# Tuning a minibinder against a SnoaL-like domain-containing protein

The target is a SnoaL-like domain-containing protein.

Target sequence: MSTLRTVFDNVAGFYAGLDTQPLERLSALYHPNALLVDPFGQHQGLPAIQRYFAHLLENTAQCYFTVDDPVCDTHRFAMSWTMHWSHPRIAGGKPLSLSGCSIVEVQQTHITHQRDFYDAGEMIYEHLPVLGWAIRHVKRRVCA

Starting binder: MSEEEKALRELAEAIVAIYDIKGHELTEEKIEQWLEDIKERLGVDDEQLERVRELIRRFKAEQ

Predicted starting complex, target first:
Amino acid sequence: MSTLRTVFDNVAGFYAGLDTQPLERLSALYHPNALLVDPFGQHQGLPAIQRYFAHLLENTAQCYFTVDDPVCDTHRFAMSWTMHWSHPRIAGGKPLSLSGCSIVEVQQTHITHQRDFYDAGEMIYEHLPVLGWAIRHVKRRVCA
Amino acid sequence: MSEEEKALRELAEAIVAIYDIKGHELTEEKIEQWLEDIKERLGVDDEQLERVRELIRRFKAEQ
């Protein structure tokens, strides 16, 4: 099993059970100088990444991923996923899902760079009941 | 409170909550980026956009 495949398996396993994982596993996954980037900002270094995951789990009632098999290059992989999550202030706390993908760069056995790609607007707009009316109204105008 | 006002409040609260969940600072630059996206995707008018801006700033200050 290649080093890159082993890193993917460990990351995918961690994300698949995220809300049940010991966060101590993060130091085995992410390099001390790793950068994690998403549509909302970035987290530079393992301490910041640890705070991000701790904060995420503290503020969600449910958070785990369904992760697809990766596309691999020599020192990086891409993986698509579906995030399953909920938050009491969003859509009345109903279970939500969000599809996205990540490009993950690896040195030796640790992630050095991860960029998460997803539609930040989908994460908010498509789950708000009143805004659903507004979205449908705009789509009707363009689909005539 | 009107249905329109409820929707604008819910939208503003959700934006603020997401930045709190993600652990990122909701800067003025990011607020303007969201307002631009809201205008493009939801088709709201300038008065509604200004109201969302005010609500985001208020809810952010209440953190």
């Amino acid at each position: 099993m290649s080093t890159l495949r082993t890193v993917f398996d460990n990351v995918a396993g961690f994300y698949a059970g995220l809300d049940t994982q010991p966060l101590e596993r993060l130091s085995a996954l992410y390099h001390p100088n790793a950068l994690l980037v998403d549509p909302f900002g970035q987290h530079q270094g393992l301490p910041a990444i640890q705070r991000y995951f701790a904060h995420l789990l503290e503020n969600t009632a449910q958070c785990y991923f369904t992760v697809d098999d990766p596309v691999c290059d020599t020192h990086r992989f891409a993986m698509s996923w579906t995030m399953h999550w909920s938050h009491p202030r969003i859509a009345g706390g109903k279970p939500l899902s969000l599809s996205g993908c990540s490009i993950v760069e690896v040195q030796q056995t640790h992630i050095t760079h991860q960029r998460d790609f997803y539609d930040a607007g989908e994460m908010i707009y498509e789950h708000l009941p009143v805004l659903g009316w507004a979205i449908r109204h705009v789509k009707r105008r363009v689909c005539a | 409170m009107s249905e329109e006002e409820k929707a604008l409040r819910e939208l503003a609260e959700a934006i603020v909550a997401i930045y709190d969940i993600k652990g990122h600072e909701l800067t003025e630059e990011k607020i303007e980026q969201w307002l631009e996206d809201i205008k493009e995707r939801l088709g709201v008018d300038d008065e509604q956009l200004e109201r969302v801006r005010e609500l985001i700033r208020r809810f952010k200050a209440e953190q």

All structures and binding effects described here come from computation rather than measurement.

## Candidate 1

We begin with histidine in place of the binder's Lys22, in helix 1. The lysine forms a salt bridge with target Asp38, hydrogen-bonds to Tyr52, Tyr118 and His43, and lies against Phe40. Edited this way, the binder is predicted to bind less strongly, so the starting design remains our reference. No reliable pose emerges, but a shorter, mostly neutral side chain would plausibly struggle to maintain that polar network.

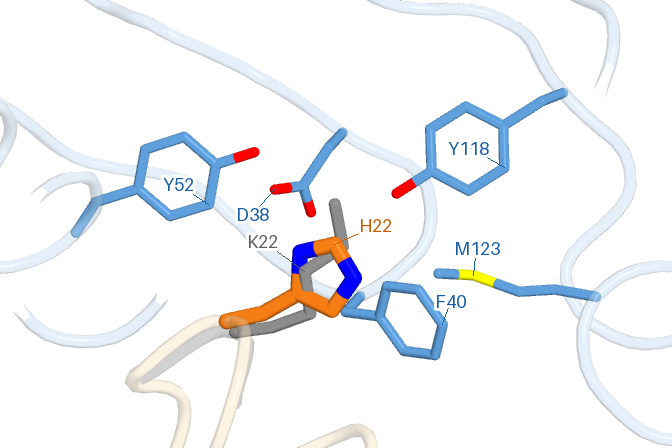
Histidine in place of Lys22 near target Asp38, Tyr52 and Tyr118, with the old side chain gray, the new one orange and the target's residues blue. The close-ups each come from a single predicted structure, whose polar contacts are dashed; the description keeps to bonds found in a majority of the models.

## Candidate 2

Here the binder has valine in place of Ile18 and glutamate in place of His24. Ile18 sits among target Phe40, Trp85, Ile90, Met123 and Ile124, while His24, in the following loop, hydrogen-bonds to Asp38, Gly41 and His43. The computed effect is favorable, and this becomes the reference.

Val18 retains Phe40, Met123 and Ile124, and Glu24 retains Phe40 and the bond to His43. Both touch less than before, but binder residue 21 gains a backbone hydrogen bond to target Leu56. The helix may seat better, though we cannot credit either substitution individually.

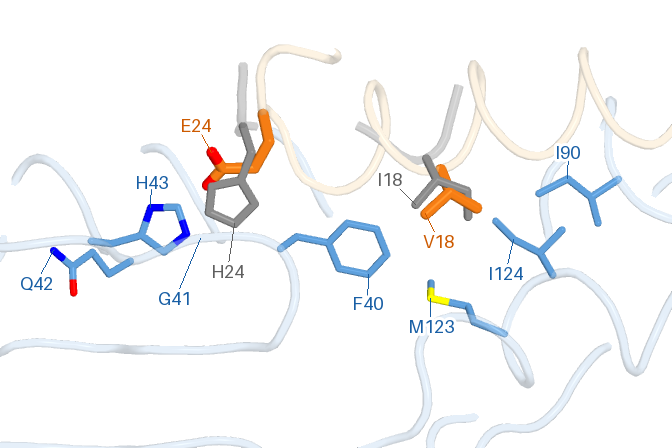
Valine in place of Ile18 and glutamate in place of His24, with target Phe40, His43, Met123 and Ile124.

## Candidate 3

Next comes glycine in place of the binder's Ala7, which rests on target Leu131. In this variant, modelled binding is about as strong as in the reference, which we keep. Glycine only grazes Leu131, suggesting that the methyl group contributes little.

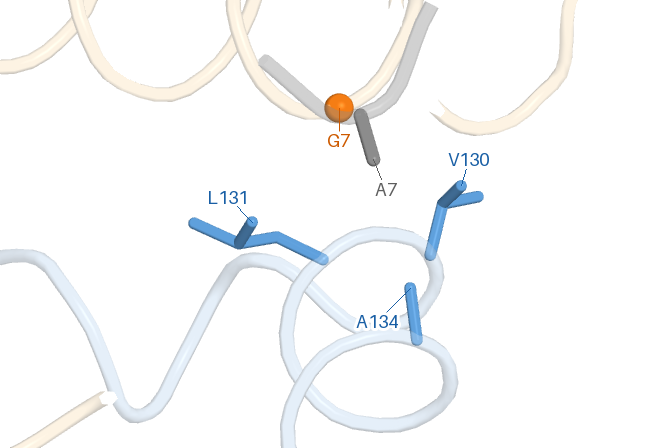
Glycine in place of Ala7, beside target Val130, Leu131 and Ala134.

## Candidate 4

This binder carries aspartate in place of Glu10 and alanine in place of Glu13. The glutamates just brush target Leu128 and Arg89, respectively. Following these substitutions, the target is predicted to be bound about as well as before, and the reference stands. Asp10 still brushes Leu128 and Ala13 has no lasting contact, so both positions look peripheral.

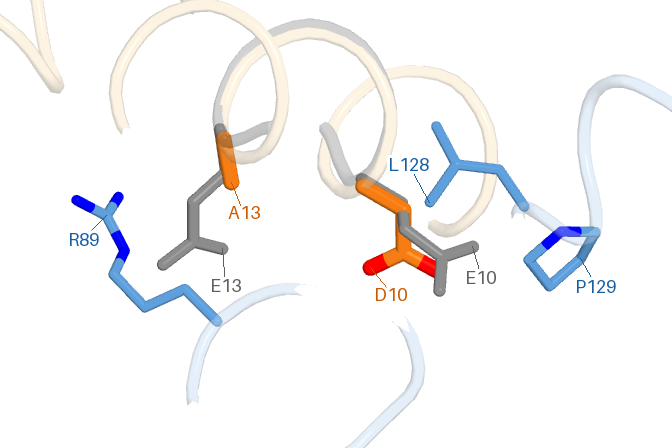
Aspartate in place of Glu10 and alanine in place of Glu13, with target Arg89 and Leu128.

## Candidate 5

Now the binder takes arginine in place of Glu10, at the fringe of target Leu128, and phenylalanine in place of Lys22, the partner of target Asp38, Tyr52 and Tyr118. With these changes it is expected to bind far less strongly, and neither is kept.

Phe22 fits against target Phe40, Tyr52, Leu56 and Met123 but offers no charge or hydrogen bond. Leaving Asp38 unpaired is a likely cost, although Arg10, still scarcely touching Leu128, may share responsibility.

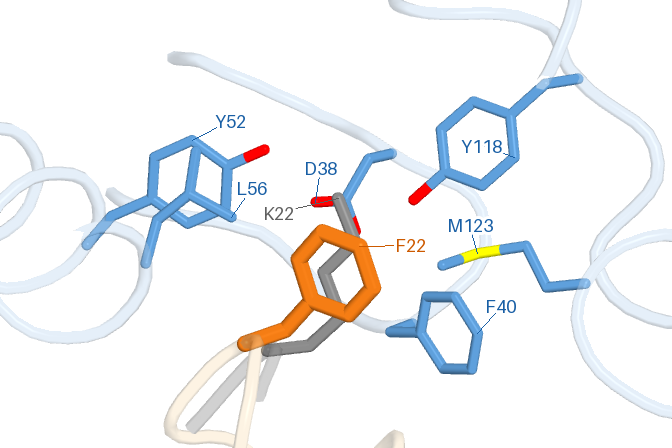
Phenylalanine in place of Lys22, among target Asp38, Phe40, Tyr52 and Tyr118.

## Candidate 6

This candidate has arginine in place of Ala17, which touches target Ile90, and tryptophan in place of Lys22, the binder's link to Asp38 and the two tyrosines. The predicted effect is neutral, leaving the reference unchanged.

Unlike phenylalanine, tryptophan has a ring NH, and it hydrogen-bonds to target Asp38 and Tyr118 while packing broadly around them. That may compensate for the missing salt bridge. Arg17 adds contacts with target His87 and Arg89 but brings like charges together, and binder Glu13 now pairs with Arg89. Gains and losses could be cancelling.

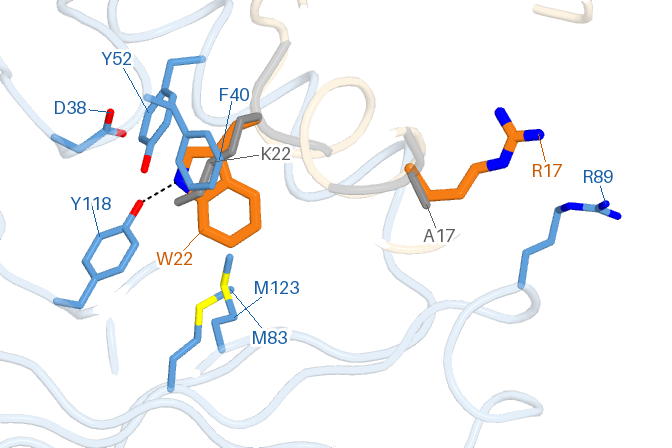
Tryptophan in place of Lys22 and arginine in place of Ala17, with target Asp38, Met83, Arg89 and Tyr118.

## Candidate 7

In the binder's loop after helix 2, we have leucine in place of Val44, which touches target Ile135. The modelled association is stronger than in the reference, and Leu44 is carried forward.

The leucine meets target Trp133. Helix 1 also rearranges its contacts, gaining Pro129, Val130 and Trp133 while losing Leu131. A longer nonpolar side chain probably suits this hydrophobic stretch, although its exact partner varies between models.

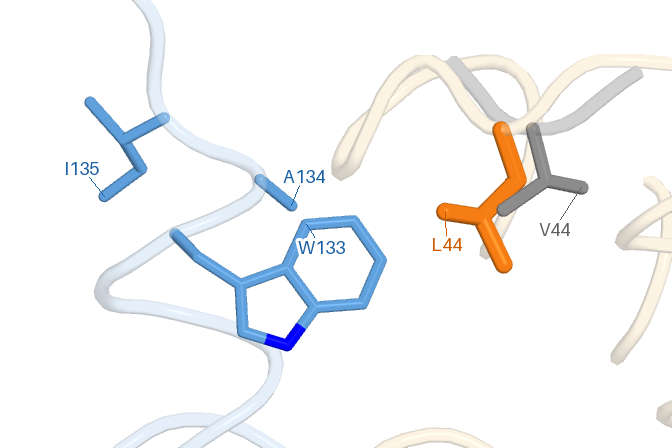
Leucine in place of Val44, beside target Trp133, Ala134 and Ile135.

## Candidate 8

The binder now has phenylalanine in place of both Tyr19, which leans on target Phe40, and Gln48, which skims Trp133 from helix 3. Afterwards the target is predicted to be bound less well, so the reference holds.

Phe19 keeps its contact and Phe48 settles against target Trp133 and His137. However, binder Asp37 and Leu42 lose their packing with target Tyr125 and Val130. The new ring may displace helix 2, but the missing hydroxyl at position 19 could also matter.

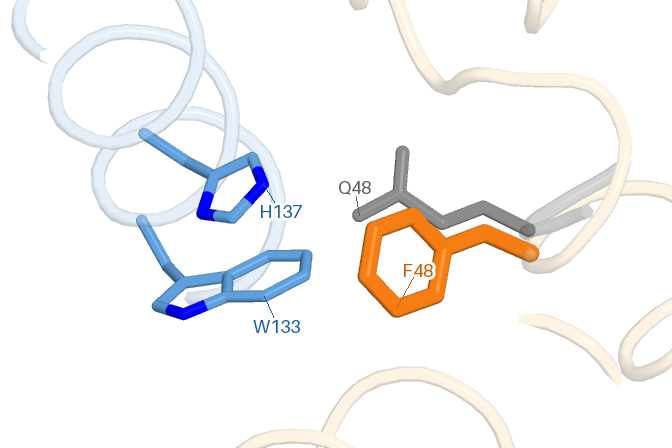
Phenylalanine in place of Gln48, beside target Trp133 and His137.

## Candidate 9

Consider methionine in place of the binder's Ile21, which nestles among target Asn59, Thr60, Trp85 and His87. So edited, the binder is predicted to bind more strongly, and it becomes the reference.

Met21 keeps those neighbors and adds Leu56, while binder Lys22 trades packing on target Met123 for Tyr52. The longer, unbranched side chain presumably fills this pocket more completely.

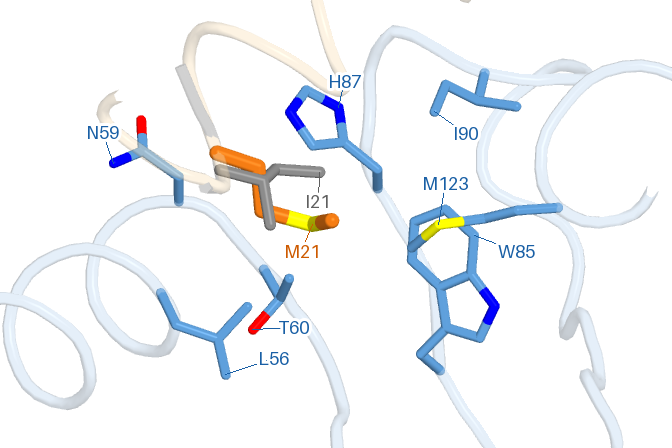
Methionine in place of Ile21, among target Leu56, Asn59, Thr60, Trp85 and His87.

## Candidate 10

Histidine in place of Lys22 returns, together with alanine in place of Leu35. The binder's lysine still pairs with target Asp38 and both tyrosines, whereas Leu35 has no persistent target contact. The computed verdict is unfavorable, and neither is retained.

His22 hydrogen-bonds to target Tyr118 but loses Asp38 and Tyr52, a plausible cause. Ala35 stays off the interface, though it might affect the binder's own packing.

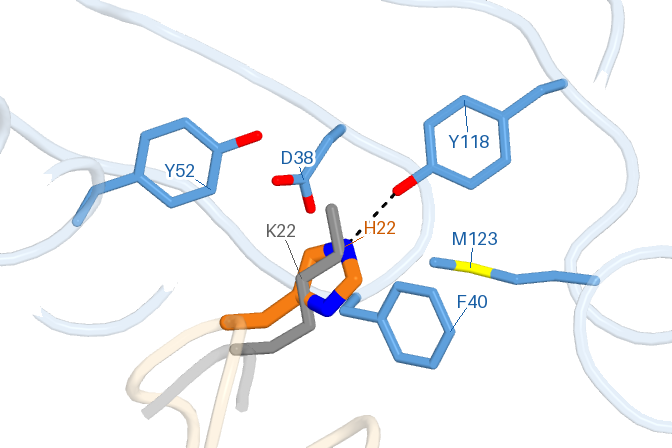
Histidine in place of Lys22, with target Asp38, Phe40, Tyr118 and Met123.

## Candidate 11

Here histidine in place of Lys22 appears alone, at the binder's salt bridge to target Asp38. Predicted binding is weaker than in the reference, so lysine stays.

Histidine keeps the Tyr118 hydrogen bond but loses both the salt bridge and the bond to Tyr52, and binder Asp20 loses its backbone bond to target His55. Histidine thus incurs a penalty without Ala35, probably by leaving the polar network incomplete.

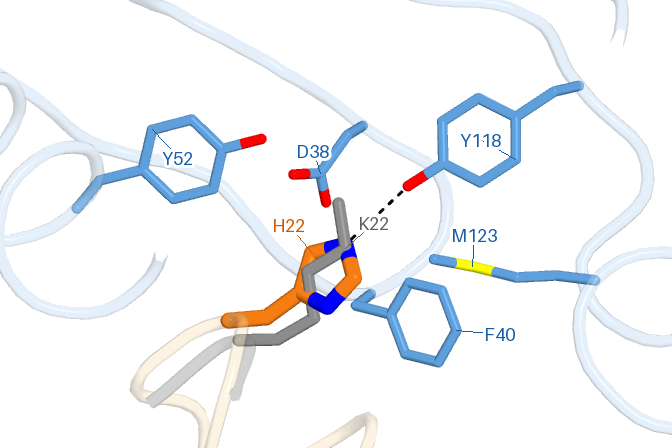
Histidine in place of Lys22, among target Asp38, Phe40, Tyr52 and Tyr118.

## Candidate 12

Helix 2 of the binder receives glutamate in place of Ile38 and tryptophan in place of Arg41. Both original residues press on target Tyr125, and the arginine forms a salt bridge with Asp119. With this pair, the target is expected to be bound far less well, and the reference stays.

Trp41 packs against and hydrogen-bonds to Tyr125 but cannot replace the salt bridge. Glu38 hardly reaches the ring, and binder Leu11 and Trp34 lose target Tyr125 and Phe40, respectively. Disrupting both a hydrophobic cluster and a charge pair likely explains the drop, in unknown proportions.

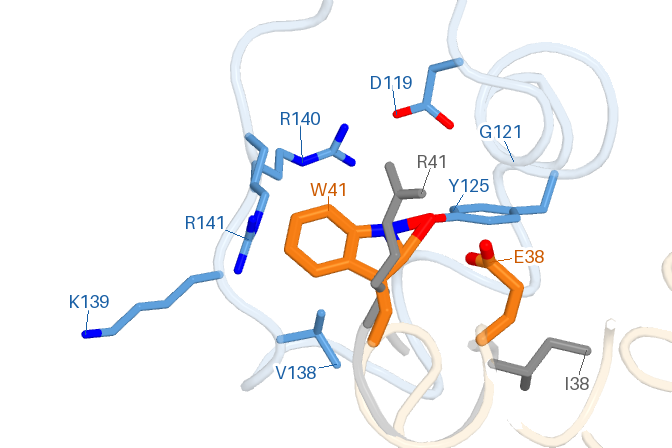
Glutamate in place of Ile38 and tryptophan in place of Arg41, near target Asp119 and Tyr125.

## Candidate 13

Next is glutamate in place of the binder's Leu11, which lies against target Tyr125, Leu128 and Leu131. This binder is predicted to bind less strongly and is set aside.

Glu11 retains only Leu128, and helix 2 loses contacts too, including the salt bridge from binder Arg41 to target Asp119. A carboxylate seems ill suited to this nonpolar patch.

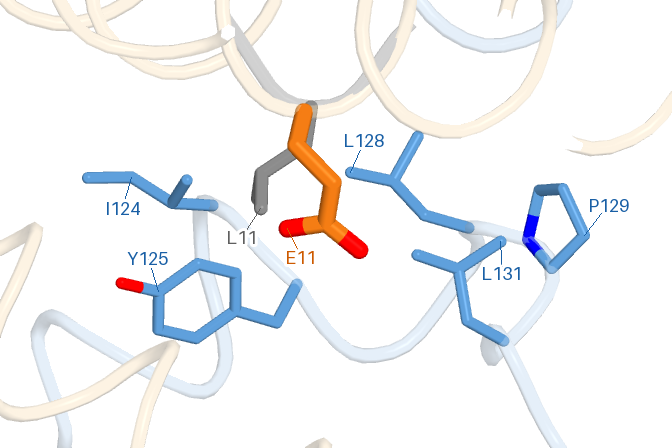
Glutamate in place of Leu11, with target Tyr125, Leu128 and Leu131.

## Candidate 14

This binder has threonine in place of Val18, which touches target Phe40 and Ile124, and glutamine in place of Leu44, which in the current model touches Ile135. The modelled effect is unfavorable, so the reference is unchanged.

Thr18 keeps its neighbors and adds Met123, but puts a hydroxyl in nonpolar surroundings. Gln44 makes no stable contact. Either loss of hydrophobic character could be responsible.

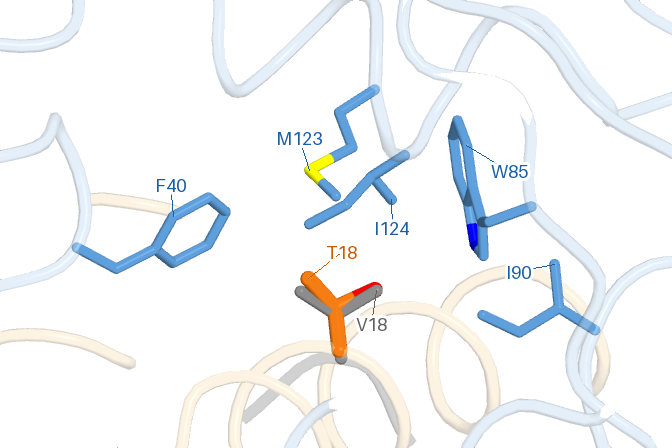
Threonine in place of Val18, among target Phe40, Met123 and Ile124.

## Candidate 15

The binder gets arginine in place of both Glu10, against target Leu128, and Met21, in the pocket by target Leu56 and Trp85. Computed binding is far weaker than in the reference, and both are dropped.

There is no dependable pose to inspect. A bulky charge in the methionine pocket is a reasonable suspect, but Arg10 was also present in candidate 5 and cannot be excluded.

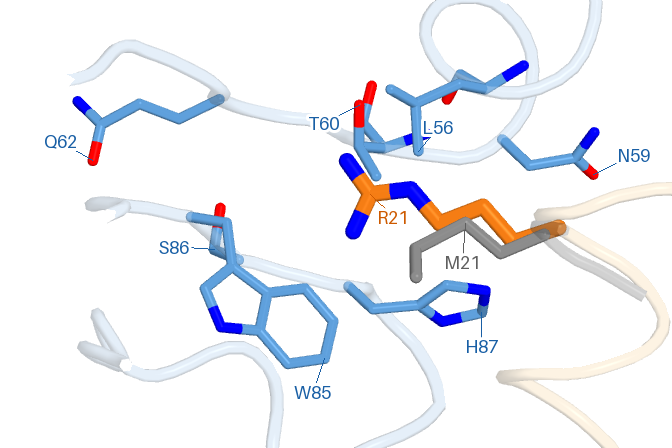
Arginine in place of Met21, laid onto the earlier design's pose, with target Leu56, Thr60, Trp85 and His87.

## Candidate 16

We turn to glycine in place of the binder's Ala14, which sits against target Ile90. Following this substitution, the target is predicted to be bound less well, and alanine stays. Glycine makes only glancing contact with Ile90 and Ile124. Removing the methyl probably leaves a gap and may loosen the helix.

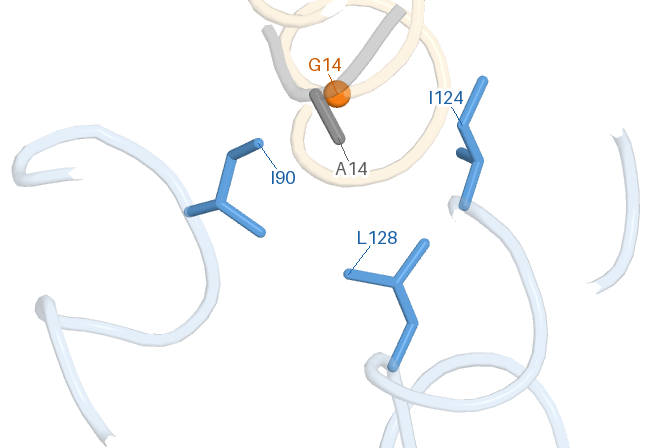
Glycine in place of Ala14, near target Ile90, Ile124 and Leu128.

## Candidate 17

Here the binder has lysine in place of Met21, whose neighbors are target Leu56, Asn59, Thr60, Trp85 and His87. It is expected to bind far less strongly, so methionine is retained.

Lys21 hydrogen-bonds to the Leu56 backbone but packs only against Trp85 and His87, and binder Asp20 loses its bond to target His55. A new salt bridge from binder Glu3 to target Arg136 does not make up the difference. Together with the arginine result, this suggests the pocket accommodates positive charge poorly.

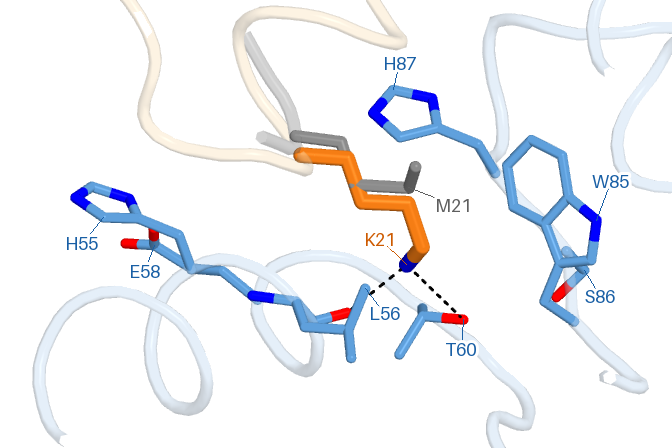
Lysine in place of Met21, with target Leu56, Thr60, Trp85 and His87.

## Candidate 18

At the binder's C-terminus comes serine in place of Gln63, which lightly touches target Arg89. The predicted effect is neutral, and the reference stands. Serine's contact is similarly faint, so this position probably contributes little.

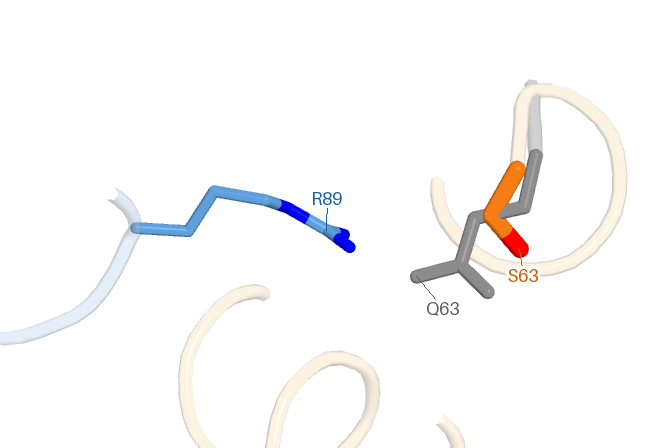
Serine in place of Gln63, near target Arg89.

## Candidate 19

This candidate has arginine in place of the binder's Lys22, which ties together target Asp38, Tyr52 and Tyr118. Its modelled binding is weaker than the reference's, and lysine remains.

Arg22 preserves the salt bridge and the Tyr52 hydrogen bond but loses Tyr118, while nearby binder residues gain bonds to target Leu56 and His43 and lose one to His55. Charge alone appears insufficient. Only lysine and tryptophan bond to both Asp38 and Tyr118, which may explain why they fare best.

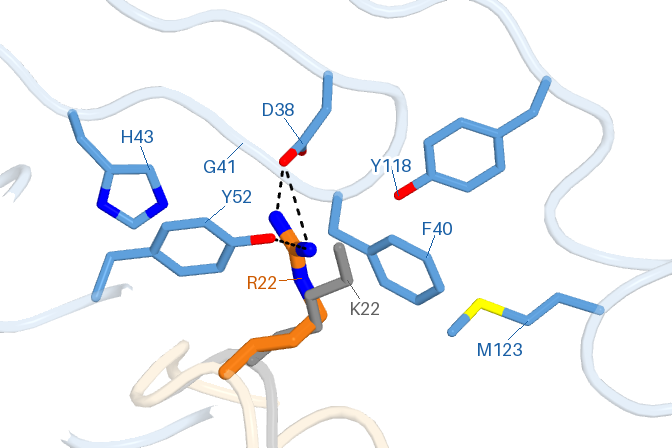
Arginine in place of Lys22, among target Asp38, Phe40, Tyr52 and Tyr118.

## The resulting design

The best design is candidate 9, carrying Val18, Met21, Glu24 and Leu44. It is predicted to bind far better than the starting binder, with a confidently modelled interface.

Final binder: MSEEEKALRELAEAIVAVYDMKGEELTEEKIEQWLEDIKERLGLDDEQLERVRELIRRFKAEQ

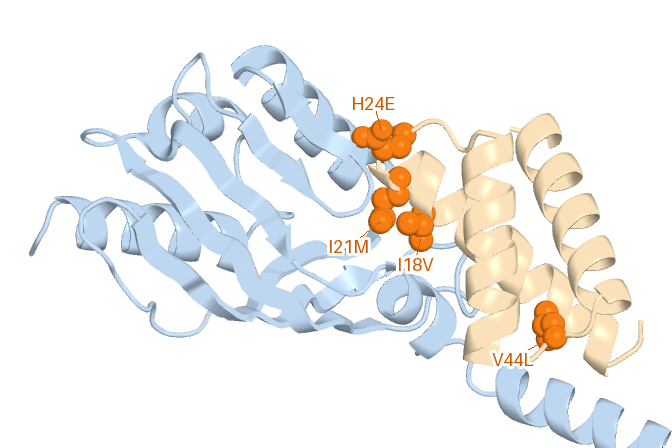
The final complex, with the target pale blue, the binder pale orange and side chains that differ from the start as orange spheres.

## What this target wants

The predictions favor two neighboring anchors on the binder. Position 21 suits methionine, flexible and uncharged, in the pocket by target Leu56 and Trp85. Position 22 suits lysine, bonding to target Asp38, Tyr52 and Tyr118. Tryptophan is tolerated there, at least alongside Arg17.

Around these anchors, the models favor nonpolar packing: binder Ala14 on target Ile90, Val18 on Phe40 and Ile124, Leu11 and Ile38 on Tyr125, and Leu44 near Trp133 and Ile135. Binder Trp34, never varied, spans target Phe40 and Tyr125, and Arg41 adds a salt bridge to Asp119. The support for Val18, Glu24, Ile38 and Arg41 comes only from paired substitutions.

The predictions argue against positive charge at binder position 21, glutamate at 11, glycine at 14, and histidine, arginine or probably phenylalanine at 22. Positions 7, 13 and 63 accept the smaller residues tried, as position 10 accepts aspartate, without predicted gain.